Student: The target is the gamma-butyrobetaine hydroxylase-like N-terminal domain-containing protein from Chloroflexota.

Its sequence: MGVQDVKLDSDYITILWDDGHEGIYPSRYLRGYCCCAACVEEMTGRRIVGENDVDEYVMALDWIQIGRYALQFLWSDAHDSGIYPFEVLRNLCRCDDCYSQ

The starting antibody Fv, numbered sequentially along each chain: VH: EVQLVESGGGLVQPGRSLKLSCLASGSISSFNYMKWIRQAPGKGLEWVASIYPKVGLTYYADTVKGRFTISRDNARNTLYLQMTSLRSEDTALYYCAAVRSSSSSQDSVFWGPGTVVTVSS VL: EIVLTQSPTTMAASPGEKVTLNCLASSSVDDITWYQQKSGASPKLWIYGTSILASGVPNRFSGSGSGTSYSLAISSMEAEDVATYYCLHHEFSSGETFGAGTKLELK

The two are predicted to dock like this:
């Protein structure tokens, strides 16, 4: 599973996967799923920073790919330590097809 | 096509200040980020500073932190580099560059011709 | 921080020869960008995403690599390919890291 394209809009991140699926991720929602040590307690897995703790108008400013299995984003709140594995991103998709259950 | 034109370079003594400008022919808020890159005579390229123009988030090379300030004016489509406490090692051609990236396969980078800064006694 | 080491520092090639320029990262990176700079000119984006040719770049150029080892290759050297080539890695807060460049000359 790989990424063909990433598009950053103010309200959304769009990921075009190599199987042709187009993943859609509201910015605040995806930021709230960050799993870095500042957002999730490493020992317990308890969420320290969730979606409701993040600025309402947060947006992704930049992205890079980590290896062949993850993306990293720079957010408008200057947060940049979150690594999102492709498997996690695929499961978090909010496009109409994925979200319709 | 976006055009970038730098200005404000010149000959200055060590310890003095200069402010560089970079005028864009289109909206700078449309770029993912903008940057200053410098090149000393006969040397390679060196990153100086970057800005994300939509929100004004900035980053600096360690060699310029505390001395240089990158900023922008979205209404005037202009990027700035305020340089203070200049040193001889800051002598270089300073390029303005802007990055528009809509995807991993659709990158565009626009460069100006650069403006020369010479720091000499 | 990431350091990019380009080799060789200078290379000469005859027209028609295959050329390979190397970029070694001090730790694993996922993507390398290449710039071409001709004497007296601004740099031009040449290859991005490790292997994607920028607009107007001849098909004789290619980019490849993964992990710490990346390369730019020219399948058949031409006189217009004389330039300095820089590899670059982009990160957020640490900005951009350039290699020192490889100067490619005609033999």
């Amino acid at each position: 599973m790989g990424v063909q394209d990433v598009k950053l809009d103010s309200d959304y991140i769009t990921i075009l996967w190599d199987d042709g699926h187009e993943g859609i991720y509201p910015s605040r929602y995806l930021r709230g799923y960050c799993c870095c040590a500042a957002c999730v307690e490493e020992m317990t897995g308890r969420r320290i920073v969730g979606e409701n703790d993040v600025d309402e108008y947060v947006m992704a400013l930049d992205w890079i790919q980590i290896g062949r299995y993850a993306l990293q984003f720079l957010w408008s709140d200057a947060h940049d330590s979150g690594i999102y594995p492709f498997e996690v991103l695929r499961n978090l998709c909010r496009c109409d097809d994925c979200y319709s259950q | 096509e976006v055009q970038l034109v730098e200005s404000g370079g010149g000959l200055v003594q060590p310890g003095r200040s200069l402010k560089l400008s970079c005028l864009a022919s289109g909206s700078i808020s449309s770029f993912n980020y903008m940057k200053w890159i410098r090149q000393a005579p006969g040397k390679g390229l060196e990153w100086v500073a970057s800005i994300y123009p939509k929100v004004g988030l900035t980053y600096y090379a360690d060699t310029v932190k505390g001395r240089f300030t990158i900023s922008r004016d979205n209404a005037r489509n202009t990027l700035y580099l305020q340089m203070t406490s200049l040193r001889s090692e800051d002598t270089a051609l300073y390029y303005c560059a802007a990055v528009r990236s809509s995807s991993s396969s659709q990158d565009s980078v626009f460069w100006g011709p650069g403006t020369v800064v010479t720091v000499s006694s | 921080e990431i350091v990019l080491t380009q080799s060789p520092t200078t290379m000469a090639a005859s027209p028609g020869e295959k050329v390979t320029l190397n970029c070694l990262a001090s730790s694993s990176v996922d993507d390398i960008t290449w710039y071409q700079q001709k004497s007296g000119a601004s740099p031009k984006l040449w290859i991005y995403g490790t292997s994607i040719l920028a607009s107007g770049v001849p098909n004789r150029f290619s980019g490849s690599g993964s992990g710490t080892s990346y390369s730019l290759a020219i399948s058949s050297m031409e006189a217009e390919d004389v330039a300095t080539y820089y590899c670059l890695h982009h990160e957020f807060s640490s900005g951009e890291t350039f290699g020192a460049g490889t100067k490619l000359e005609l033999k």

Tutor: All the structures and changes in binding here are predictions, not measurements.

Student: What does heavy-chain Y52H do in the first round?

Tutor: It is predicted to diminish binding sharply. In the starting design, this CDR-H2 tyrosine lies against target L61, D62 and L74 and hydrogen bonds to D62. With histidine, the antibody has no reliable placement. The smaller, more polar ring probably cannot both cover the leucines and reach the aspartate.

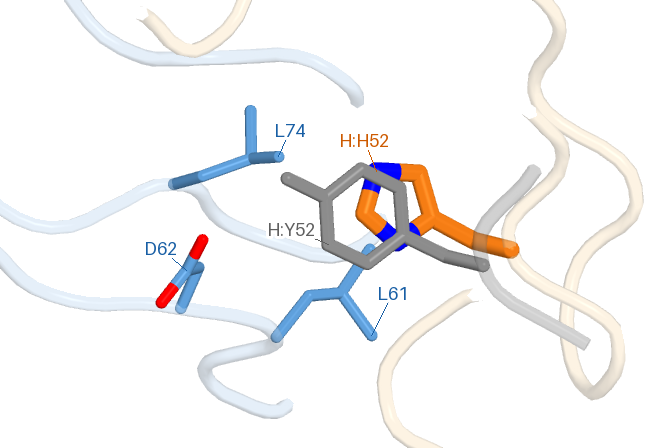
Heavy-chain Y52H beside target L61, D62 and L74, with the old side chain gray, the new one orange and target residues blue. Only one of the repeated predictions is pictured each time, with dashes for its possible hydrogen bonds; the text goes by what most predictions agree on, which may be fewer bonds.

Student: And heavy-chain Y52F/S103Y?

Tutor: Predicted affinity is lower than for the starting design. F52 keeps the tyrosine's packing but lacks the hydroxyl to bond with target D62. In CDR-H3, Y103 makes a backbone hydrogen bond to target D5, which serine only grazed. Heavy-chain S101 and S102 gain contacts too, but heavy-chain L57 leaves target L74 and A78. The missing hydroxyl is a plausible cause, though the edits are not separated.

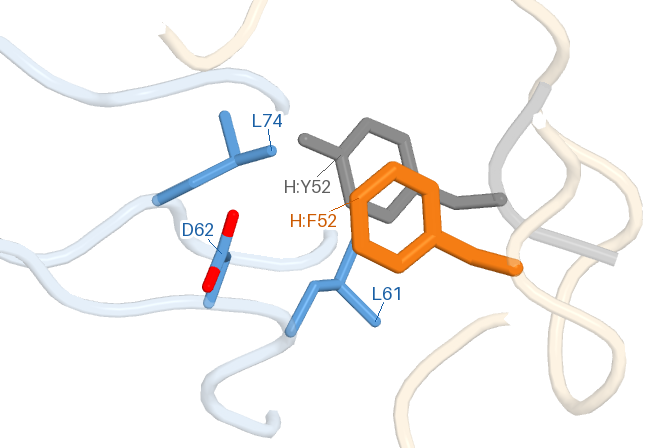
Heavy-chain Y52F with target L61, D62 and L74.

Student: What about light-chain I32M?

Tutor: That edit is predicted to be neutral and is not kept. Neither residue makes a consistent target contact from this CDR-L1 position, so exchanging hydrophobic side chains apparently matters little.

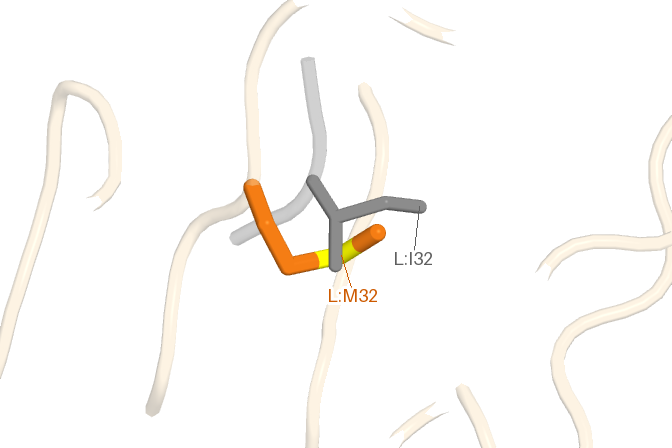
Light-chain I32M, with no target residue close enough to draw.

Student: How does heavy-chain Y52L fare?

Tutor: It is a far poorer predicted binder than the starting design, and its position on the target is uncertain. Leucine might seem a match for target L61 and L74, but it offers neither a flat ring nor a hydrogen bond to D62. Hydrophobicity alone seems insufficient.

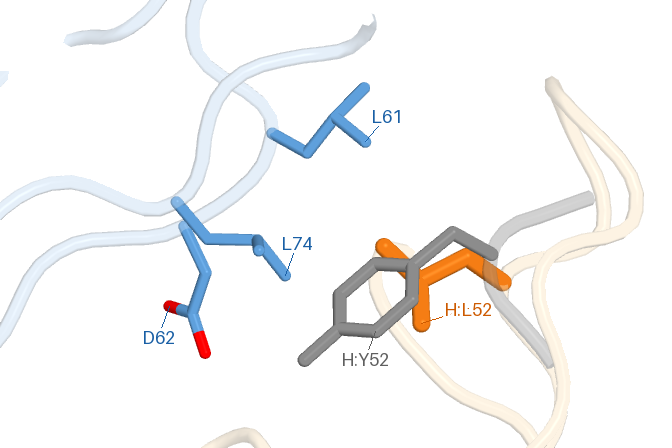
Heavy-chain Y52L near target L61, D62 and L74.

Student: Next is heavy-chain L57R with light-chain S93A.

Tutor: The pair is predicted to be strongly deleterious. L57, in CDR-H2, normally rests on target L74 and A78, while S93, in CDR-L3, just brushes target D80. No dependable complex emerges for the variant. Arginine may suit that nonpolar patch poorly, but the alanine could contribute too.

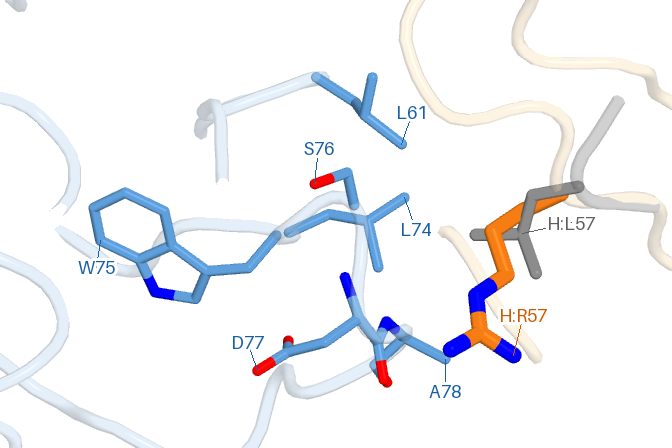
Heavy-chain L57R, laid onto the earlier pose, near target L74, S76, D77 and A78.

Student: What happens with heavy-chain S104K?

Tutor: It is predicted to boost binding, and becomes the best design so far. The CDR-H3 serine hydrogen bonded to the backbone of target Q4 and touched W63. Lysine keeps the W63 contact and uses its own backbone to bond to target D5. Nearby, heavy-chain S102 now packs against target L8 and hydrogen bonds to L8's backbone and, through its own backbone, to W63.

Student: Does the lysine's charge explain that?

Tutor: A positive charge may suit this acidic target, but no salt bridge appears. The contacts suggest instead that the loop settles into a better fit.

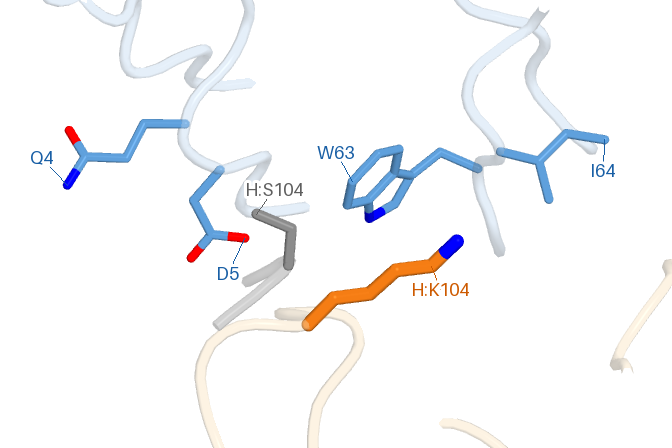
Heavy-chain S104K with target Q4, D5, W63 and I64.

Student: Building on that, what about heavy-chain K104F with light-chain D30F?

Tutor: Predicted affinity is essentially unchanged, so K104 and D30 stay. F104 lies against target D5, giving up the backbone hydrogen bond and the W63 contact, and heavy-chain S102 loses target L8. In CDR-L1, F30 touches target Q65 as the aspartate did. New aromatic packing might offset the losses, but either edit could be masking the other.

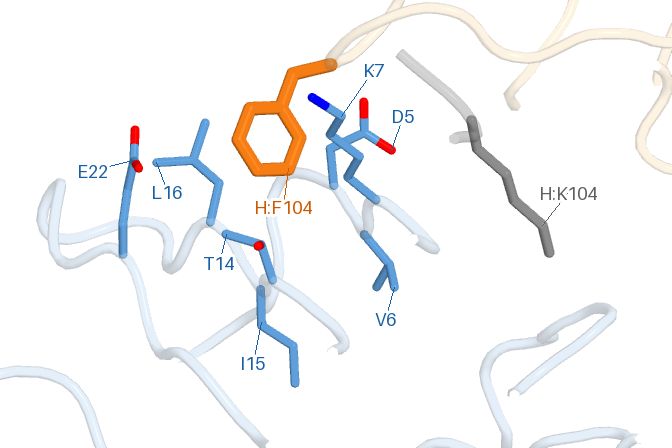
Heavy-chain K104F, with the old binder laid onto the new pose, near target D5, K7, L16 and E22.

Student: And heavy-chain Y52K/V55S?

Tutor: This is a much poorer predicted binder than the best design so far, with no trustworthy arrangement on the target. Y52 and its CDR-H2 neighbor V55 both covered target L61. A flexible lysine and a small polar serine probably make a poor cover for that leucine, though their shares of the loss are unclear.

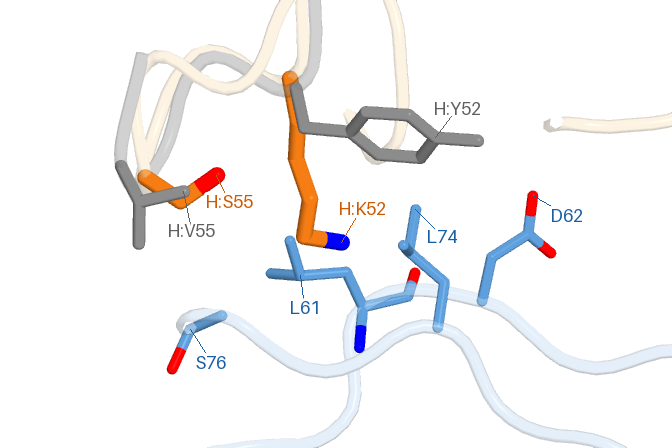
Heavy-chain Y52K/V55S, laid onto the earlier pose, near target L61, D62, L74 and S76.

Student: What comes of heavy-chain K104L/S105F?

Tutor: Together they are predicted to diminish binding. L104 keeps the backbone hydrogen bond to target D5 and packs against D5 and L16 instead of W63. F105 only skims D5, where serine made a hydrogen bond. Heavy-chain S102 also loses its hold on target L8 and W63. The added hydrophobic bulk seems not to repay the lost polar contacts.

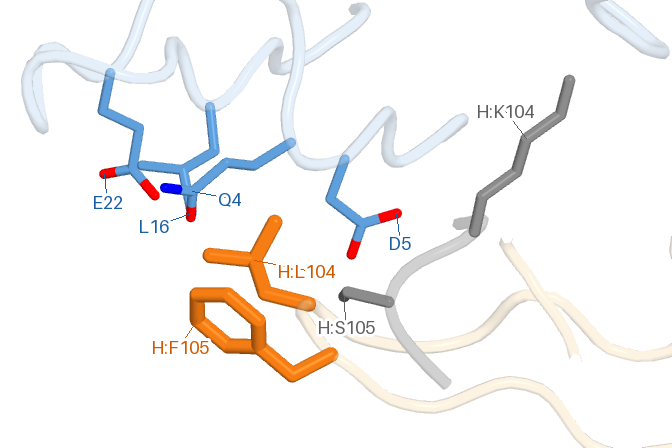
Heavy-chain K104L/S105F, with the old binder laid onto the new pose, near target Q4, D5, L16 and E22.

Student: How about heavy-chain Y59L/S102K?

Tutor: Predicted affinity is far lower, and the binding geometry becomes uncertain. Y59, in CDR-H2, made only glancing contact with target L74, whereas S102 was hydrogen bonded to target L8 and W63. Lysine may be too long for the serine's niche, but a role for L59 cannot be excluded.

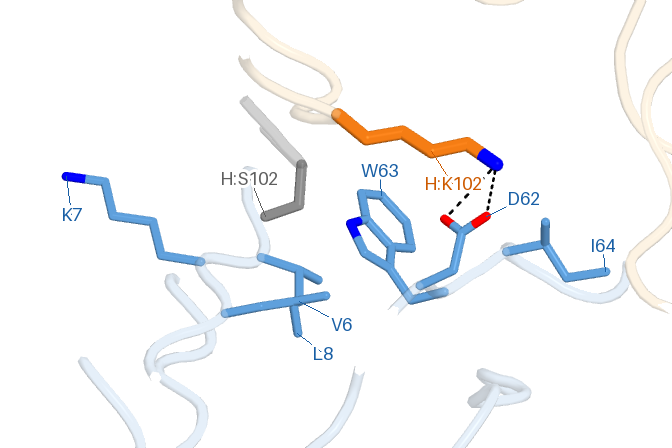
Heavy-chain S102K among target V6, K7, L8, D62, W63 and I64.

Student: What does heavy-chain Y52I give?

Tutor: It gives a far poorer predicted binder. Isoleucine still touches target L61 but loses D62 and L74. Heavy-chain Y33 steps in to pack against D62 and hydrogen bond to it, while heavy-chain S102 lets go of target L8. Supplying that bond from elsewhere apparently cannot replace everything Y52 does.

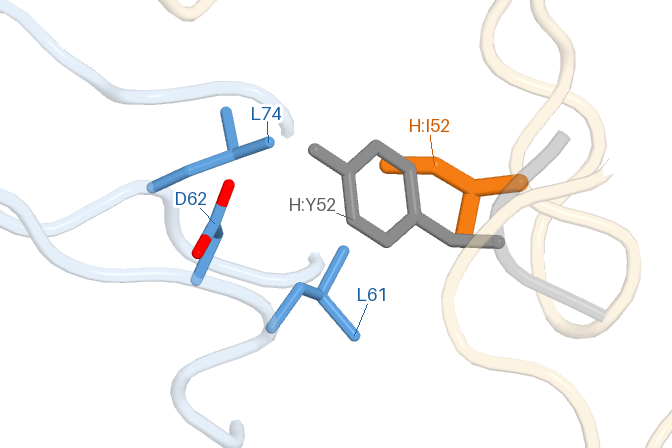
Heavy-chain Y52I with target L61, D62 and L74.

Student: And heavy-chain Y52K on its own?

Tutor: It too is predicted to be strongly deleterious, leaving no convincing complex. The earlier pair therefore did not need V55S to produce a large loss. Lysine could in principle pair with target D62, but it lacks the ring that lies across L61 and L74.

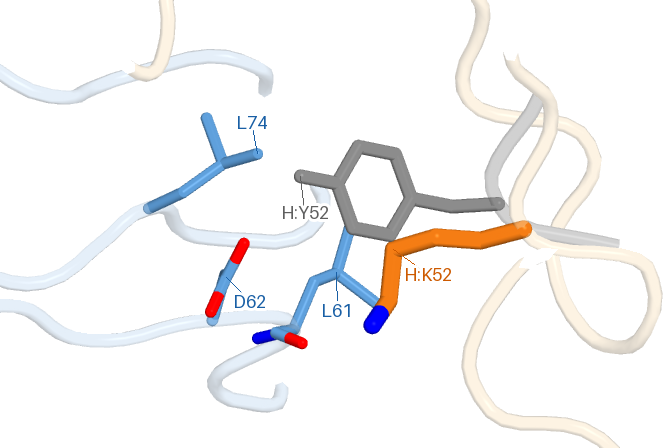
Heavy-chain Y52K, laid onto the earlier pose, beside target L61, D62 and L74.

Student: Then what about heavy-chain Y52R?

Tutor: Predicted affinity is again much lower, and the antibody finds no well-defined position. Arginine has a flat end and can donate hydrogen bonds, but it is long, flexible and charged. That presumably fits badly where the aspartate is flanked by target leucines.

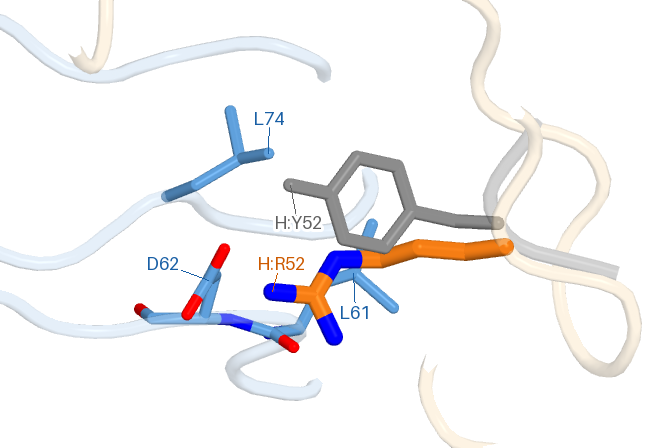
Heavy-chain Y52R, laid onto the earlier pose, beside target L61, D62 and L74.

Student: What is the result for heavy-chain Y52N/Y59F?

Tutor: The pair is predicted to diminish binding. N52 retains only target L61, and F59 grazes target L74 just as the tyrosine did. Heavy-chain Y33 comes against target D62, while heavy-chain S102 loses its hydrogen bonds to L8 and W63. Asparagine is probably too short to fill the site. The contacts do not explain why this loss is milder than with isoleucine.

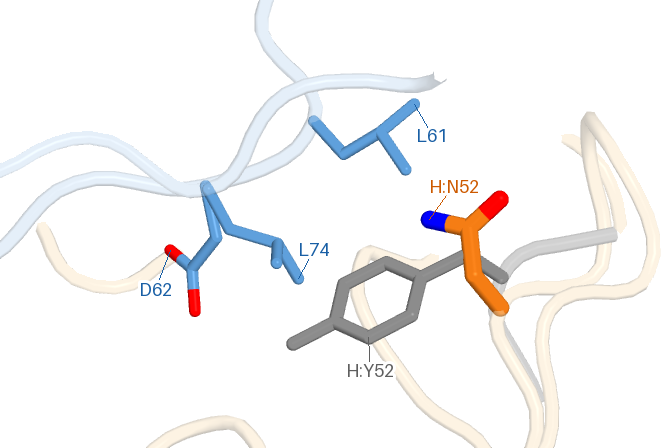
Heavy-chain Y52N near target L61, D62 and L74.

Student: Now heavy-chain S105A with light-chain E91D?

Tutor: That combination is predicted to be deleterious. Alanine lacks the hydroxyl that bonded to target D5 and merely brushes W63. In CDR-L3, E91 had no lasting target contact, and D91 scarcely reaches target I64. The lost hydrogen bond is the more visible cost, but neither edit is tested alone.

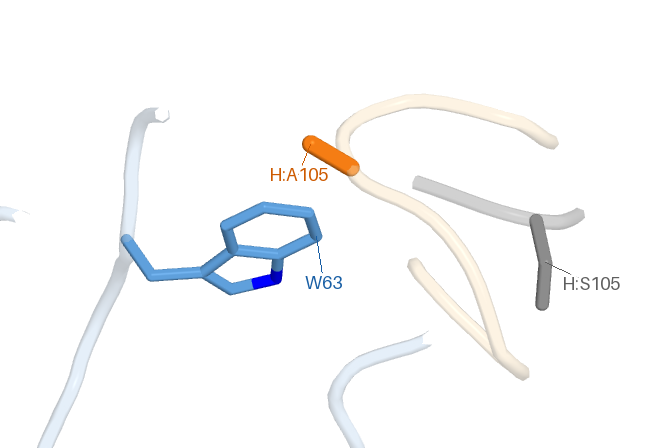
Heavy-chain S105A, with the old binder laid onto the new pose, beside target W63.

Student: What about heavy-chain Y33R with light-chain H90R?

Tutor: Predicted affinity is higher, and both edits join K104 in the best design so far. In CDR-H1, Y33 had no stable target contact, but R33 forms a salt bridge with target D62. In CDR-L3, R90 replaces histidine's hydrogen bond to D62 with a salt bridge, bonds to the backbone of target W63 and packs against I64. Light-chain D30 also gains contact with target I66.

Student: Why might arginine suit these positions?

Tutor: They seem to let it reach the carboxylate while heavy-chain Y52 stays in place. That apparently outweighs heavy-chain S102 losing target L8 and heavy-chain S105 losing its bond to D5. Neither arginine can be credited individually.

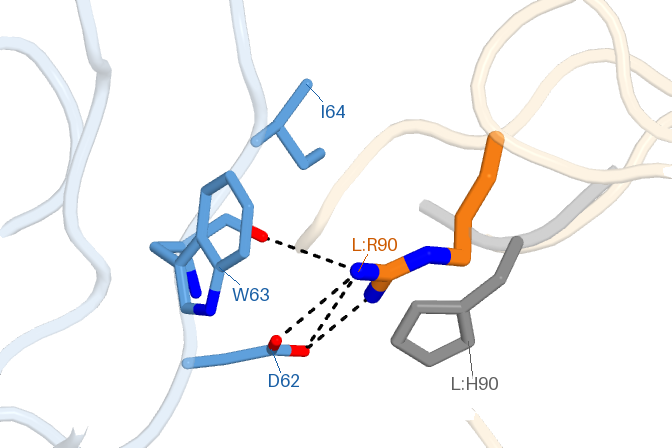
Light-chain H90R with target D62, W63 and I64.

Student: From there, what does heavy-chain L57A/S102Y do?

Tutor: It makes a poorer predicted binder and is dropped. Alanine gives up leucine's packing on target L74 and A78. S102 by now only skimmed target D5, whereas Y102 lies against K7 and hydrogen bonds to E22. The antibody shifts, and light-chain Y48 bonds to the backbone of target Q4. These gains seem not to make up for the lost packing and altered fit.

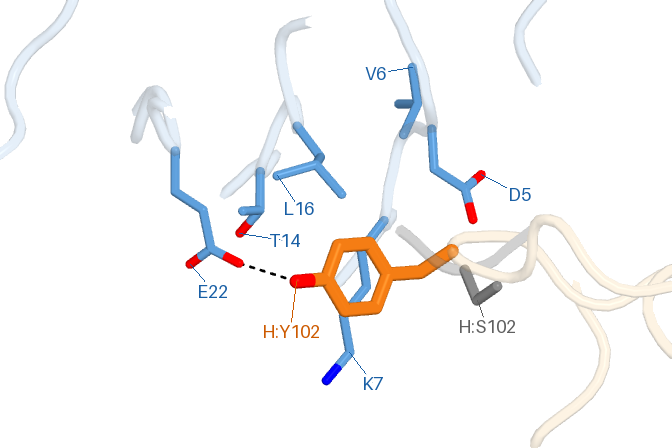
Heavy-chain S102Y, with the old binder laid onto the new pose, near target D5, K7, L16 and E22.

Student: Which design is best overall?

Tutor: The one carrying heavy-chain Y33R/S104K and light-chain H90R. It is a far better predicted binder than the starting design, although its modelled interface is only moderately certain.

Its sequence: VH: EVQLVESGGGLVQPGRSLKLSCLASGSISSFNRMKWIRQAPGKGLEWVASIYPKVGLTYYADTVKGRFTISRDNARNTLYLQMTSLRSEDTALYYCAAVRSSSKSQDSVFWGPGTVVTVSS VL: EIVLTQSPTTMAASPGEKVTLNCLASSSVDDITWYQQKSGASPKLWIYGTSILASGVPNRFSGSGSGTSYSLAISSMEAEDVATYYCLHREFSSGETFGAGTKLELK

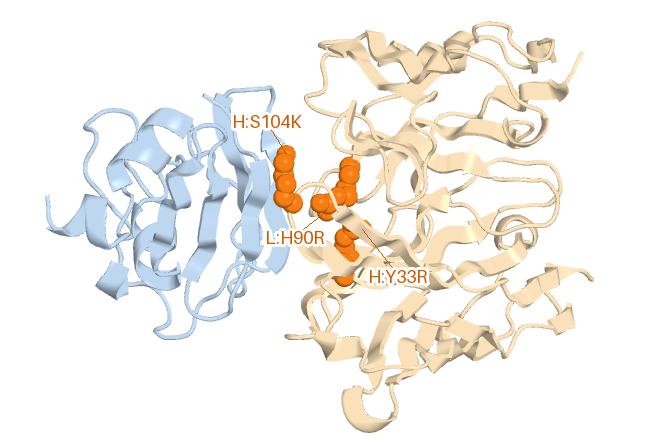
The whole final complex, with the target pale blue, the binder pale orange and side chains that differ from the start as orange spheres.

Student: So what does this target want from a binder?

Tutor: The predictions favor surrounding target D62, on an exposed strand, with positive charge and hydrogen bond donors while covering its hydrophobic neighbors. Heavy-chain R33 and light-chain R90 provide the charge. Heavy-chain Y52 provides a hydrogen bond and a ring across L61 and L74, and every variant replacing it is a poorer predicted binder.

Around that center, the modelled interface relies on nonpolar side chains: heavy-chain V55 on target L61, and heavy-chain L57 on L74 and A78. Light-chain F92, never edited, spreads over target D62 to I64, Q72 to L74, and D80. At the edge, the predictions favor lysine over serine at heavy-chain 104, with its backbone bonded to target D5.

They argue against replacing heavy-chain Y52, even with a positive residue. More tentatively, since these edits came in pairs, they disfavor charging or shortening heavy-chain L57, enlarging heavy-chain S102 and removing the hydroxyl of heavy-chain S105.